# Antibody substitutions against a regulator of nucleoside diphosphate kinase

The target was the regulator of nucleoside diphosphate kinase from Cohaesibacter, or possibly one domain of it.

Target sequence: MSTDAFLKPDITITQTDANRLMLLAEKNESTISSVVEVLYAELDRARVVPDEAISSDVIRMGSYARFSGNSGPSRQITLVYPGKADIALDRLSILTPIGVALIGLSKGQSMDWQTRDGRIQRLVVEAVTPPVEKA

Starting Fv, numbered sequentially along each chain: VH: EVQLVESGAEVKKPGSSVKVSCKASGGNVQLQFLSWVRQAPGQGLEWMGGIIPLSGKPNYAQKFQGRVTITADRSTSTVYMELSGLRSEDTAVYYCARPRYTSSYFGIDLWGRGTLVTVSS VL: QSVLTQPPSASGTPGQRVTISCSGSSSNIGSKDVYWYQQLPGTAPKLLIYRNNNRISGVPDRFSGSKSGTSASLAISGLRSEDEADYYCATLASGLRDWVFGGGTKLTVL

Co-folded model of the target and the binder:
């Protein structure tokens, strides 16, 4: 029995995000290989939908998300590409262990993720706000 | 379910080239690696190279660098492998195959049926 | 001439345990996960063991994998005639896309 198959919820990713994330993963394969490995796995298993078909409850690139872990308070972040990451503005890069765990999850789902020191932690998605489109 | 269907067997003369196709269907084929692995009669498996169809960027085993060209046509979900300067030792079954990525799984787990390329004078 | 070295042959009788080795280096087995493939005569290879010691769904638990240092092993307990096949170890060579296979071991069930 694979623990990953048993514990991993279904995820949904837009076609635009899937395309961009695959190219990003390929570009970073040699520098952040452990995170890229996880991102490839998420992209392989994801249900890919047209951009307009994705539910507002699904975390996509640019979404604001609130989530909690095994302990400690809820965290609130905006999921962004690496060039937009900013701790002071709560902008979390997709190319982080938490970032790859969050993509495609819906409100109410939970997901295991691995810290940099190898420990397994669990997060639960509490709220999702879709990205704000510019006029 | 992803399925991989290779082009038919070929007989080629030394010095020529061969281009084998692999049509993929089902799943997230455009977002996945497709690889070529060959096996000469009575010999072991030999990874030749692969490609991500979305980016079109191939990677090659050093042994085949300069002789192999791997390309993808996203509109038909087809990957091609062309091997040039054929010699008799290139006689082999050529498989297309793909790895499956999960959080715990990076193995080549889906193989086509293979296509025989025979190089004879 | 693979960088992963396997014995060219192995044999056993029904019911016995047989072990197939795969020797490499710190740059492959020592730092990367090992995969095992079974190839029945006239067929494409089939993945048995992924990431050193995990069985693919449907693979009997009498197949097991392990690694130590720069060597890996595939063990088959309770050997059966249908286990007669060629067996290959494999690792990634570099990055997440380049693969290398061992030279293969022909297992004969006597």
């Amino acid at each position: 029995m694979s623990t990953d198959a048993f514990l991993k919820p279904d995820i949904t990713i837009t076609q635009t995000d899937a395309n961009r994330l695959m190219l990003l993963a390929e570009k970073n394969e040699s520098t952040i290989s452990s995170v890229v490995e996880v991102l490839y796995a998420e992209l392989d298993r994801a249900r890919v939908v047209p951009d307009e078909a994705i539910s507002s409850d699904v975390i996509r690139m640019g979404s604001y998300a609130r989530f909690s872990g095994n302990s400690g308070p809820s965290r609130q972040i905006t999921l962004v590409y690496p060039g937009k990451a900013d701790i002071a503005l709560d902008r979390l890069s997709i190319l982080t262990p938490i970032g790859v765990a969050l993509i495609g999850l819906s409100k109410g789902q939970s997901m295991d993720w691995q810290t940099r020191d190898g420990r397994i932690q669990r997060l639960v998605v509490e709220a999702v706000t879709p990205p704000v489109e510019k006029a | 379910e992803v399925q991989l269907v290779e082009s038919g067997a070929e007989v080629k003369k030394p010095g020529s080239s061969v281009k084998v196709s692999c049509k993929a269907s089902g799943g997230n084929v455009q977002l996945q690696f497709l690889s070529w692995v060959r096996q000469a009669p009575g010999q072991g498996l030999e990874w030749m190279g692969g490609i991500i169809p979305l980016s079109g960027k191939p990677n090659y085993a050093q042994k085949f660098q300069g002789r192999v060209t791997i390309t993808a046509d996203r509109s038909t979900s087809t990957v091609y492998m062309e091997l040039s300067g054929l010699r008799s030792e290139d006689t082999a079954v050529y498989y297309c195959a793909r790895p499956r990525y999960t959080s715990s799984y990076f193995g080549i787990d889906l193989w086509g049926r293979g296509t025989l390329v025979t190089v004879s004078s | 001439q693979s960088v992963l070295t396997q014995p060219p042959s192995a044999s056993g009788t029904p019911g016995q345990r047989v072990t197939i080795s795969c020797s490499g280096s710190s740059s492959n087995i020592g730092s990367k996960d090992v995969y095992w493939y079974q190839q029945l005569p006239g067929t494409a290879p089939k993945l048995l063991i992924y990431r050193n010691n995990n069985r693919i769904s449907g693979v009997p638990d009498r197949f097991s994998g392990s690694k130590s240092g720069t060597s890996a092993s595939l063990a088959i307990s309770g050997l059966r005639s249908e286990d007669e096949a060629d067996y290959y170890c494999a690792t990634l060579a570099s990055g997440l896309r380049d693969w290398v296979f061992g030279g293969g071991t022909k297992l004969t069930v006597l």

All structures and binding effects described here were inferred by computation, not observed experimentally.

## Round 1: heavy I52L and light L92R

The pair heavy I52L and light L92R ranked higher than the starting design. In CDR-H2, heavy L52 packed against the target's helical M22 and E26, just as isoleucine had. Light position 92, in CDR-L3, made no persistent contact before or after. The pose shifted, bringing light R97 against target Y40, while heavy R98 lost its salt bridge to target D44 and heavy Y101 left target Y40 and A41. Neither substitution could be credited alone, and both entered the new incumbent.

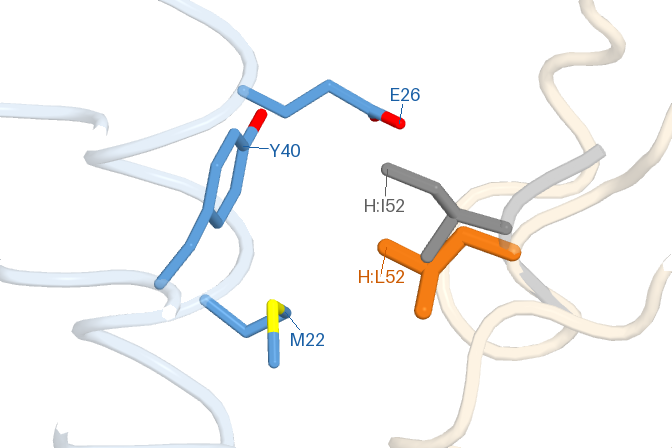
Heavy I52L near target M22, E26 and Y40, with the old side chain in gray, the new one in orange and target residues in blue. These views use one predicted model apiece and draw its polar contacts as dashes; the description keeps to bonds found in a majority of the models.

## Round 2: heavy L52F

Heavy L52F was predicted to diminish binding sharply. The phenylalanine kept target M22 but exchanged E26 for L43 and D44 in a shifted pose. The hydrogen bonds from heavy S55 to target E26 and from the light L96 backbone to target E29 both disappeared. The ring was probably too bulky for the space leucine occupied, and the incumbent stood.

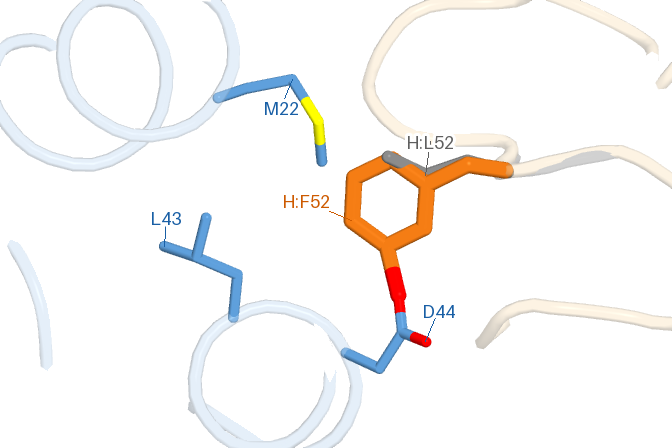
Heavy L52F with target M22, L43 and D44, the old binder superposed on the new pose.

## Round 3: heavy S55F

With heavy S55F, the design ranked far lower. This CDR-H2 serine had hydrogen-bonded to target E26, which a phenylalanine side chain cannot do. The variant could not be placed reliably on the target, so its contacts were unknown, but replacing a small hydroxyl with a large nonpolar ring beside a carboxylate was a plausible cause. Serine stayed.

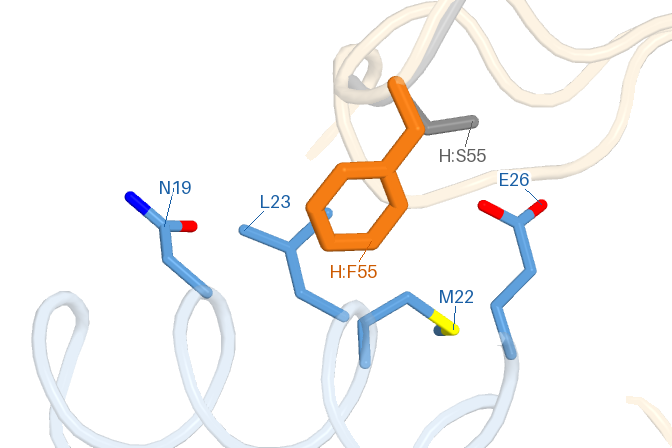
Heavy S55F superposed on the earlier pose, with target N19, M22, L23 and E26.

## Round 4: heavy S55H and light L96R

Combining heavy S55H with light L96R ranked lower, and the Fv bound in a different modelled pose. Heavy H55 left target E26, hydrogen-bonding instead to K8 and E42 and lying against K8, V38, A41, E42 and M111. In CDR-L3, light L96 had covered target E29, S33, V36, E37 and Y40, with a backbone hydrogen bond to E29, whereas arginine found no lasting partner. Either substitution could have dislodged the original arrangement, and neither was kept.

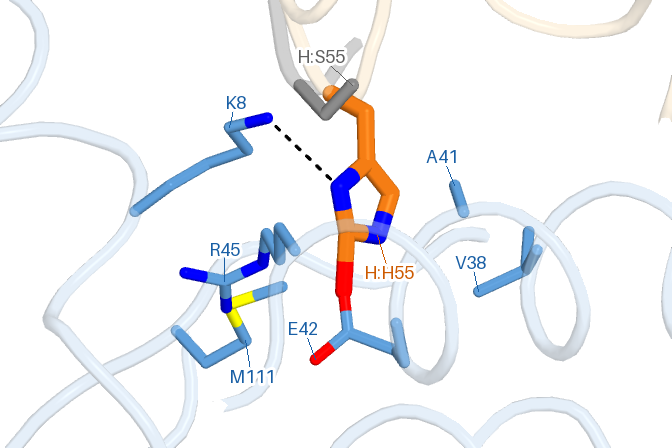
Heavy S55H with target K8, V38, A41, E42, R45 and M111, the old binder superposed on the new pose.

## Round 5: heavy L54F and light G95L

Heavy L54F together with light G95L ranked far below the incumbent. The CDR-H2 leucine had rested on target N19, M22 and L23, but phenylalanine reached only L23. Light G95, in CDR-L3, had grazed target E29, and leucine there held no contact. As the pose moved, heavy L31 lost target A18 and light R97 lost target Y40. Added bulk at either site may have unseated the loops, and both substitutions were dropped.

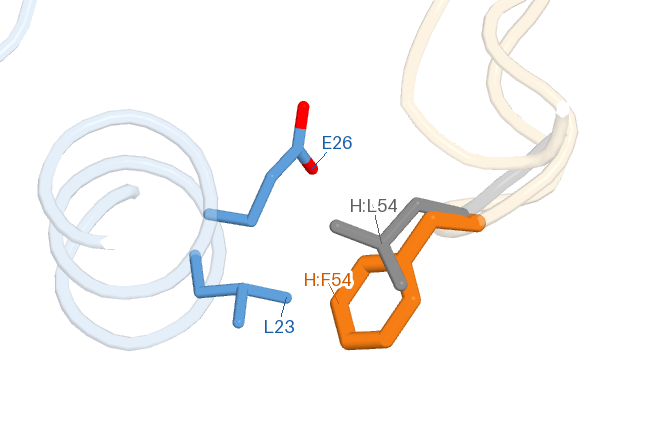
Heavy L54F with target L23 and E26, the old binder superposed on the new pose.

## Round 6: heavy L31F and heavy L52K

A large drop in predicted binding followed heavy L31F and heavy L52K. In CDR-H1, heavy F31 retained target A18 and M22 and added V48, on a strand. Heavy K52 formed a salt bridge with target E26 but gave up the packing on M22. In the shifted pose, heavy N28 gained hydrogen bonds to the target backbone at L43, D44 and A46.

Against those gains, heavy L54 left target L23, and the hydrogen bonds from heavy S55 to target E26 and light L96 to target E29 broke. The new contacts apparently did not repay the old ones, so the incumbent remained.

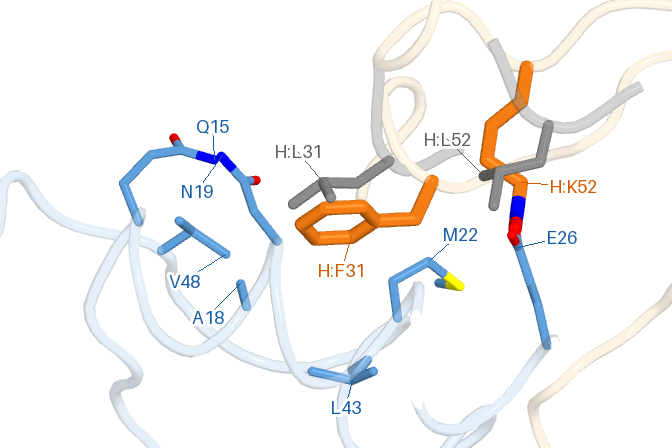
Heavy L31F and heavy L52K with target Q15, A18, N19, M22, E26, L43 and V48.

## Round 7: heavy Y105R

Heavy Y105R ranked much lower. Neither tyrosine nor arginine at this CDR-H3 position touched the target consistently, yet the pose shifted and light L96 lost its backbone hydrogen bond to target E29. Direct contacts did not explain the size of the loss, though the tyrosine may have supported the loop's shape. It was retained.

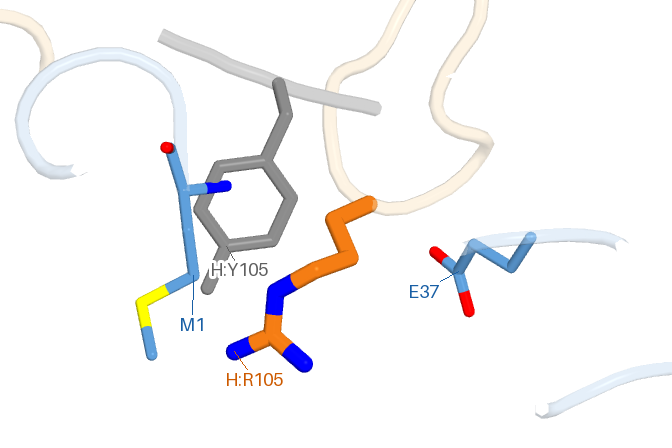
Heavy Y105R with target M1 and E37, the old binder superposed on the new pose.

## Round 8: heavy Y105D

For heavy Y105D, the prediction was greatly diminished binding. No trustworthy pose emerged, and the tyrosine had no stable target contact to lose. Since both charges fared badly here, a structural role for the ring seemed likelier than a simple charge mismatch. The incumbent was unchanged.

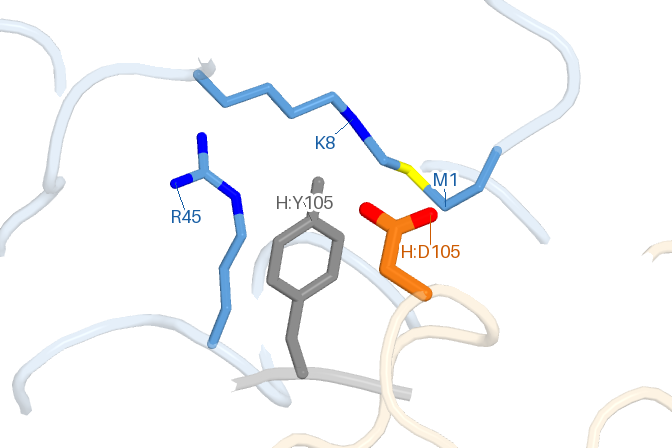
Heavy Y105D superposed on the earlier pose, with target M1, K8 and R45.

## Round 9: light R97F

Light R97F sent the design far lower in the ranking. This CDR-L3 arginine had formed a salt bridge with target E26 and leaned on Y40. The variant's placement was too uncertain to interpret, but phenylalanine could not have supplied the positive charge that this acidic stretch of helix seemed to favor. Arginine stayed.

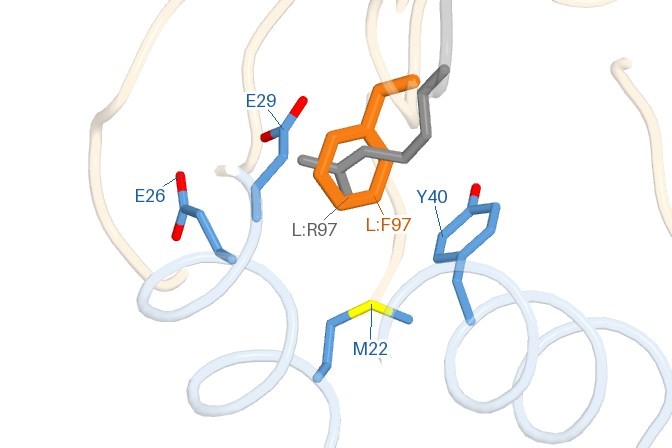
Light R97F with target M22, E26, E29 and Y40.

## Round 10: heavy P53F and light A93G

Heavy P53F with light A93G was predicted to boost binding. Neither position, in CDR-H2 and CDR-L3 respectively, engaged the target before or after. Elsewhere, heavy F33 gained packing on target M22 and Y40, and heavy R100 on target D44, while light L96 lost its hydrogen bond to target E29 and light R97 left target Y40. Removing a proline and introducing a glycine both loosen the backbone, which may have let neighbors settle better. The pair was carried forward.

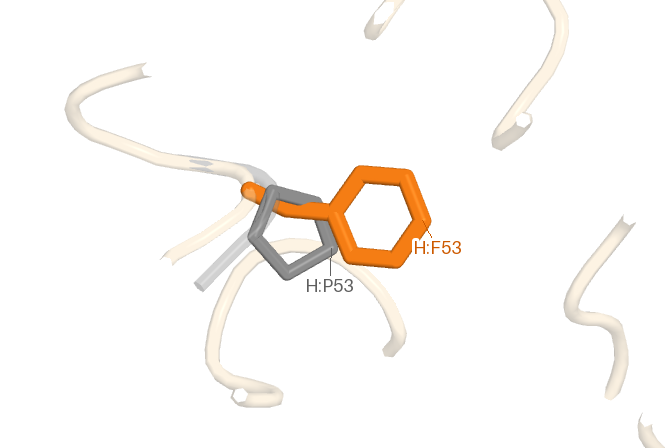
Heavy P53F, with no target residue near enough to be drawn.

## Round 11: heavy F53P and light D98P

The reversion heavy F53P, paired with light D98P in CDR-L3, ranked far lower. Again, neither site held the target directly. The pose shifted, and heavy R100 lost both its packing and its salt bridge with target D44, which heavy Y101 now touched. Either proline could have constrained its loop unfavorably, and the incumbent kept heavy F53 and light D98.

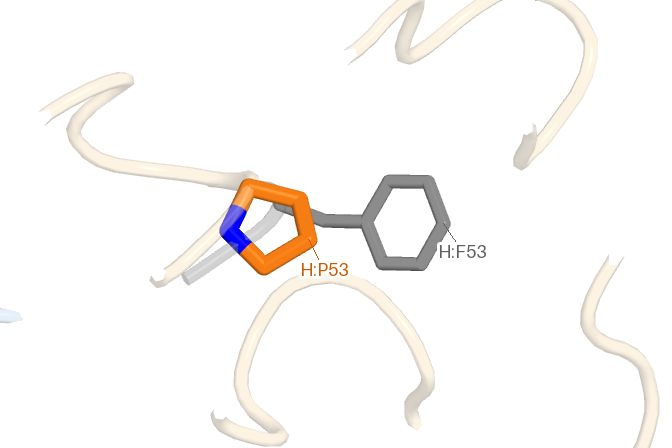
Heavy F53P, the old binder superposed on the new pose, with no target residue near enough to be drawn.

## Round 12: heavy L54Y

On its own, heavy L54Y was predicted to diminish binding severely. Of the leucine's target partners, N19, M22 and L23, tyrosine kept only N19. The altered pose put heavy Q32 on target M22 and heavy L52 on Y40, but pulled heavy L31 off A18 and M22 and heavy F106 off E37. Together with round 5, this suggested that the patch fitted a branched aliphatic side chain better than a flat ring. Leucine remained.

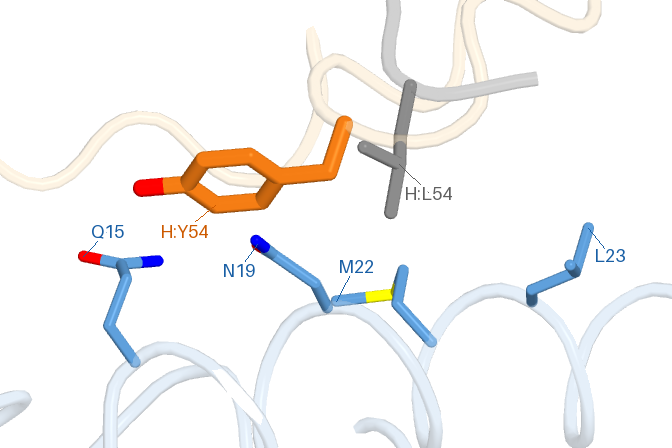
Heavy L54Y with target Q15, N19, M22 and L23.

## Round 13: light L96F

Light L96F ranked higher than the incumbent. Leucine had been lying on target E29, S33, V36 and Y40, and phenylalanine preserved all of these while extending to E37. The ring probably covered this broad helical surface more fully, with V36 and Y40 as nonpolar partners. The variant became the incumbent.

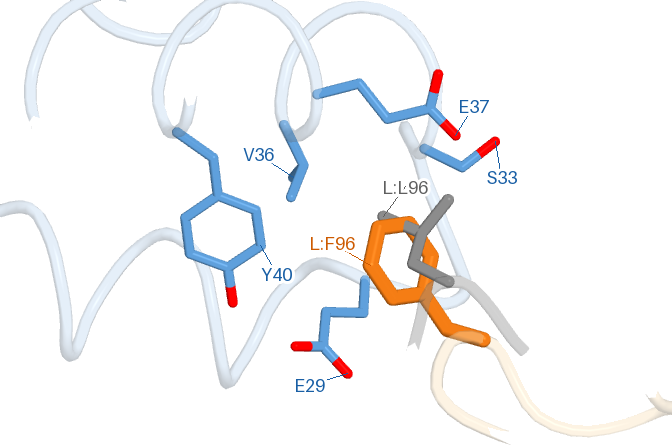
Light L96F with target E29, S33, V36, E37 and Y40.

## Round 14: heavy L31Y and light F96L

Heavy L31Y plus the reversion light F96L ranked far lower. Heavy L31 had packed on target A18 and M22, and light F96 on the surface from E29 to Y40, but the variant had no dependable pose. Because the round 10 design had docked with light L96, the tyrosine was the likelier cause, perhaps through crowding. Neither substitution was kept.

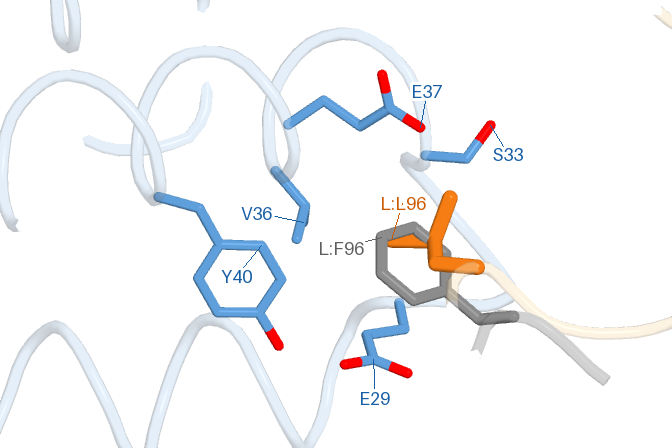
Light F96L with target E29, S33, V36, E37 and Y40.

## The final design and the target's preferences

The best design came from round 13, carrying heavy I52L and P53F and light L92R, A93G and L96F. It ranked far higher than the start, and its interface was predicted with confidence.

Final sequence: VH: EVQLVESGAEVKKPGSSVKVSCKASGGNVQLQFLSWVRQAPGQGLEWMGGILFLSGKPNYAQKFQGRVTITADRSTSTVYMELSGLRSEDTAVYYCARPRYTSSYFGIDLWGRGTLVTVSS VL: QSVLTQPPSASGTPGQRVTISCSGSSSNIGSKDVYWYQQLPGTAPKLLIYRNNNRISGVPDRFSGSKSGTSASLAISGLRSEDEADYYCATRGSGFRDWVFGGGTKLTVL

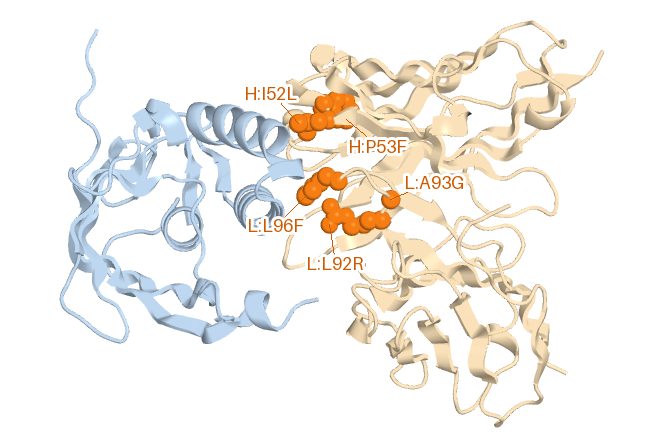
The whole final complex, with the target in pale blue, the binder in pale orange and side chains that differ from the start as orange spheres.

The predictions favored nonpolar cover for the target's helices. Leucines at heavy 31, 52 and 54 shared the patch formed by target A18, N19, M22 and L23. Aromatic rings sat around target Y40 and E37, supplied by heavy F33, Y101 and F106 and light F96.

The target's acidic residues called for positive charges and hydrogen-bond donors. Light R97 paired with target E26 and E29, and heavy S55 hydrogen-bonded to E26. Heavy R100 paired with target D44, and light R51 with E37, joined in the final model by light R92.

The predictions argued against rings at heavy 52, 54 and 55 and light 97, and against a charge in place of heavy Y105. On evidence from paired substitutions only, they also disfavored rings at heavy 31, lysine at heavy 52, arginine at light 96, leucine at light 95 and prolines at heavy 53 and light 98. Overall, they favored a compact CDR-H2 contact surface, an aromatic at light 96 and intact pairing with the target's carboxylates.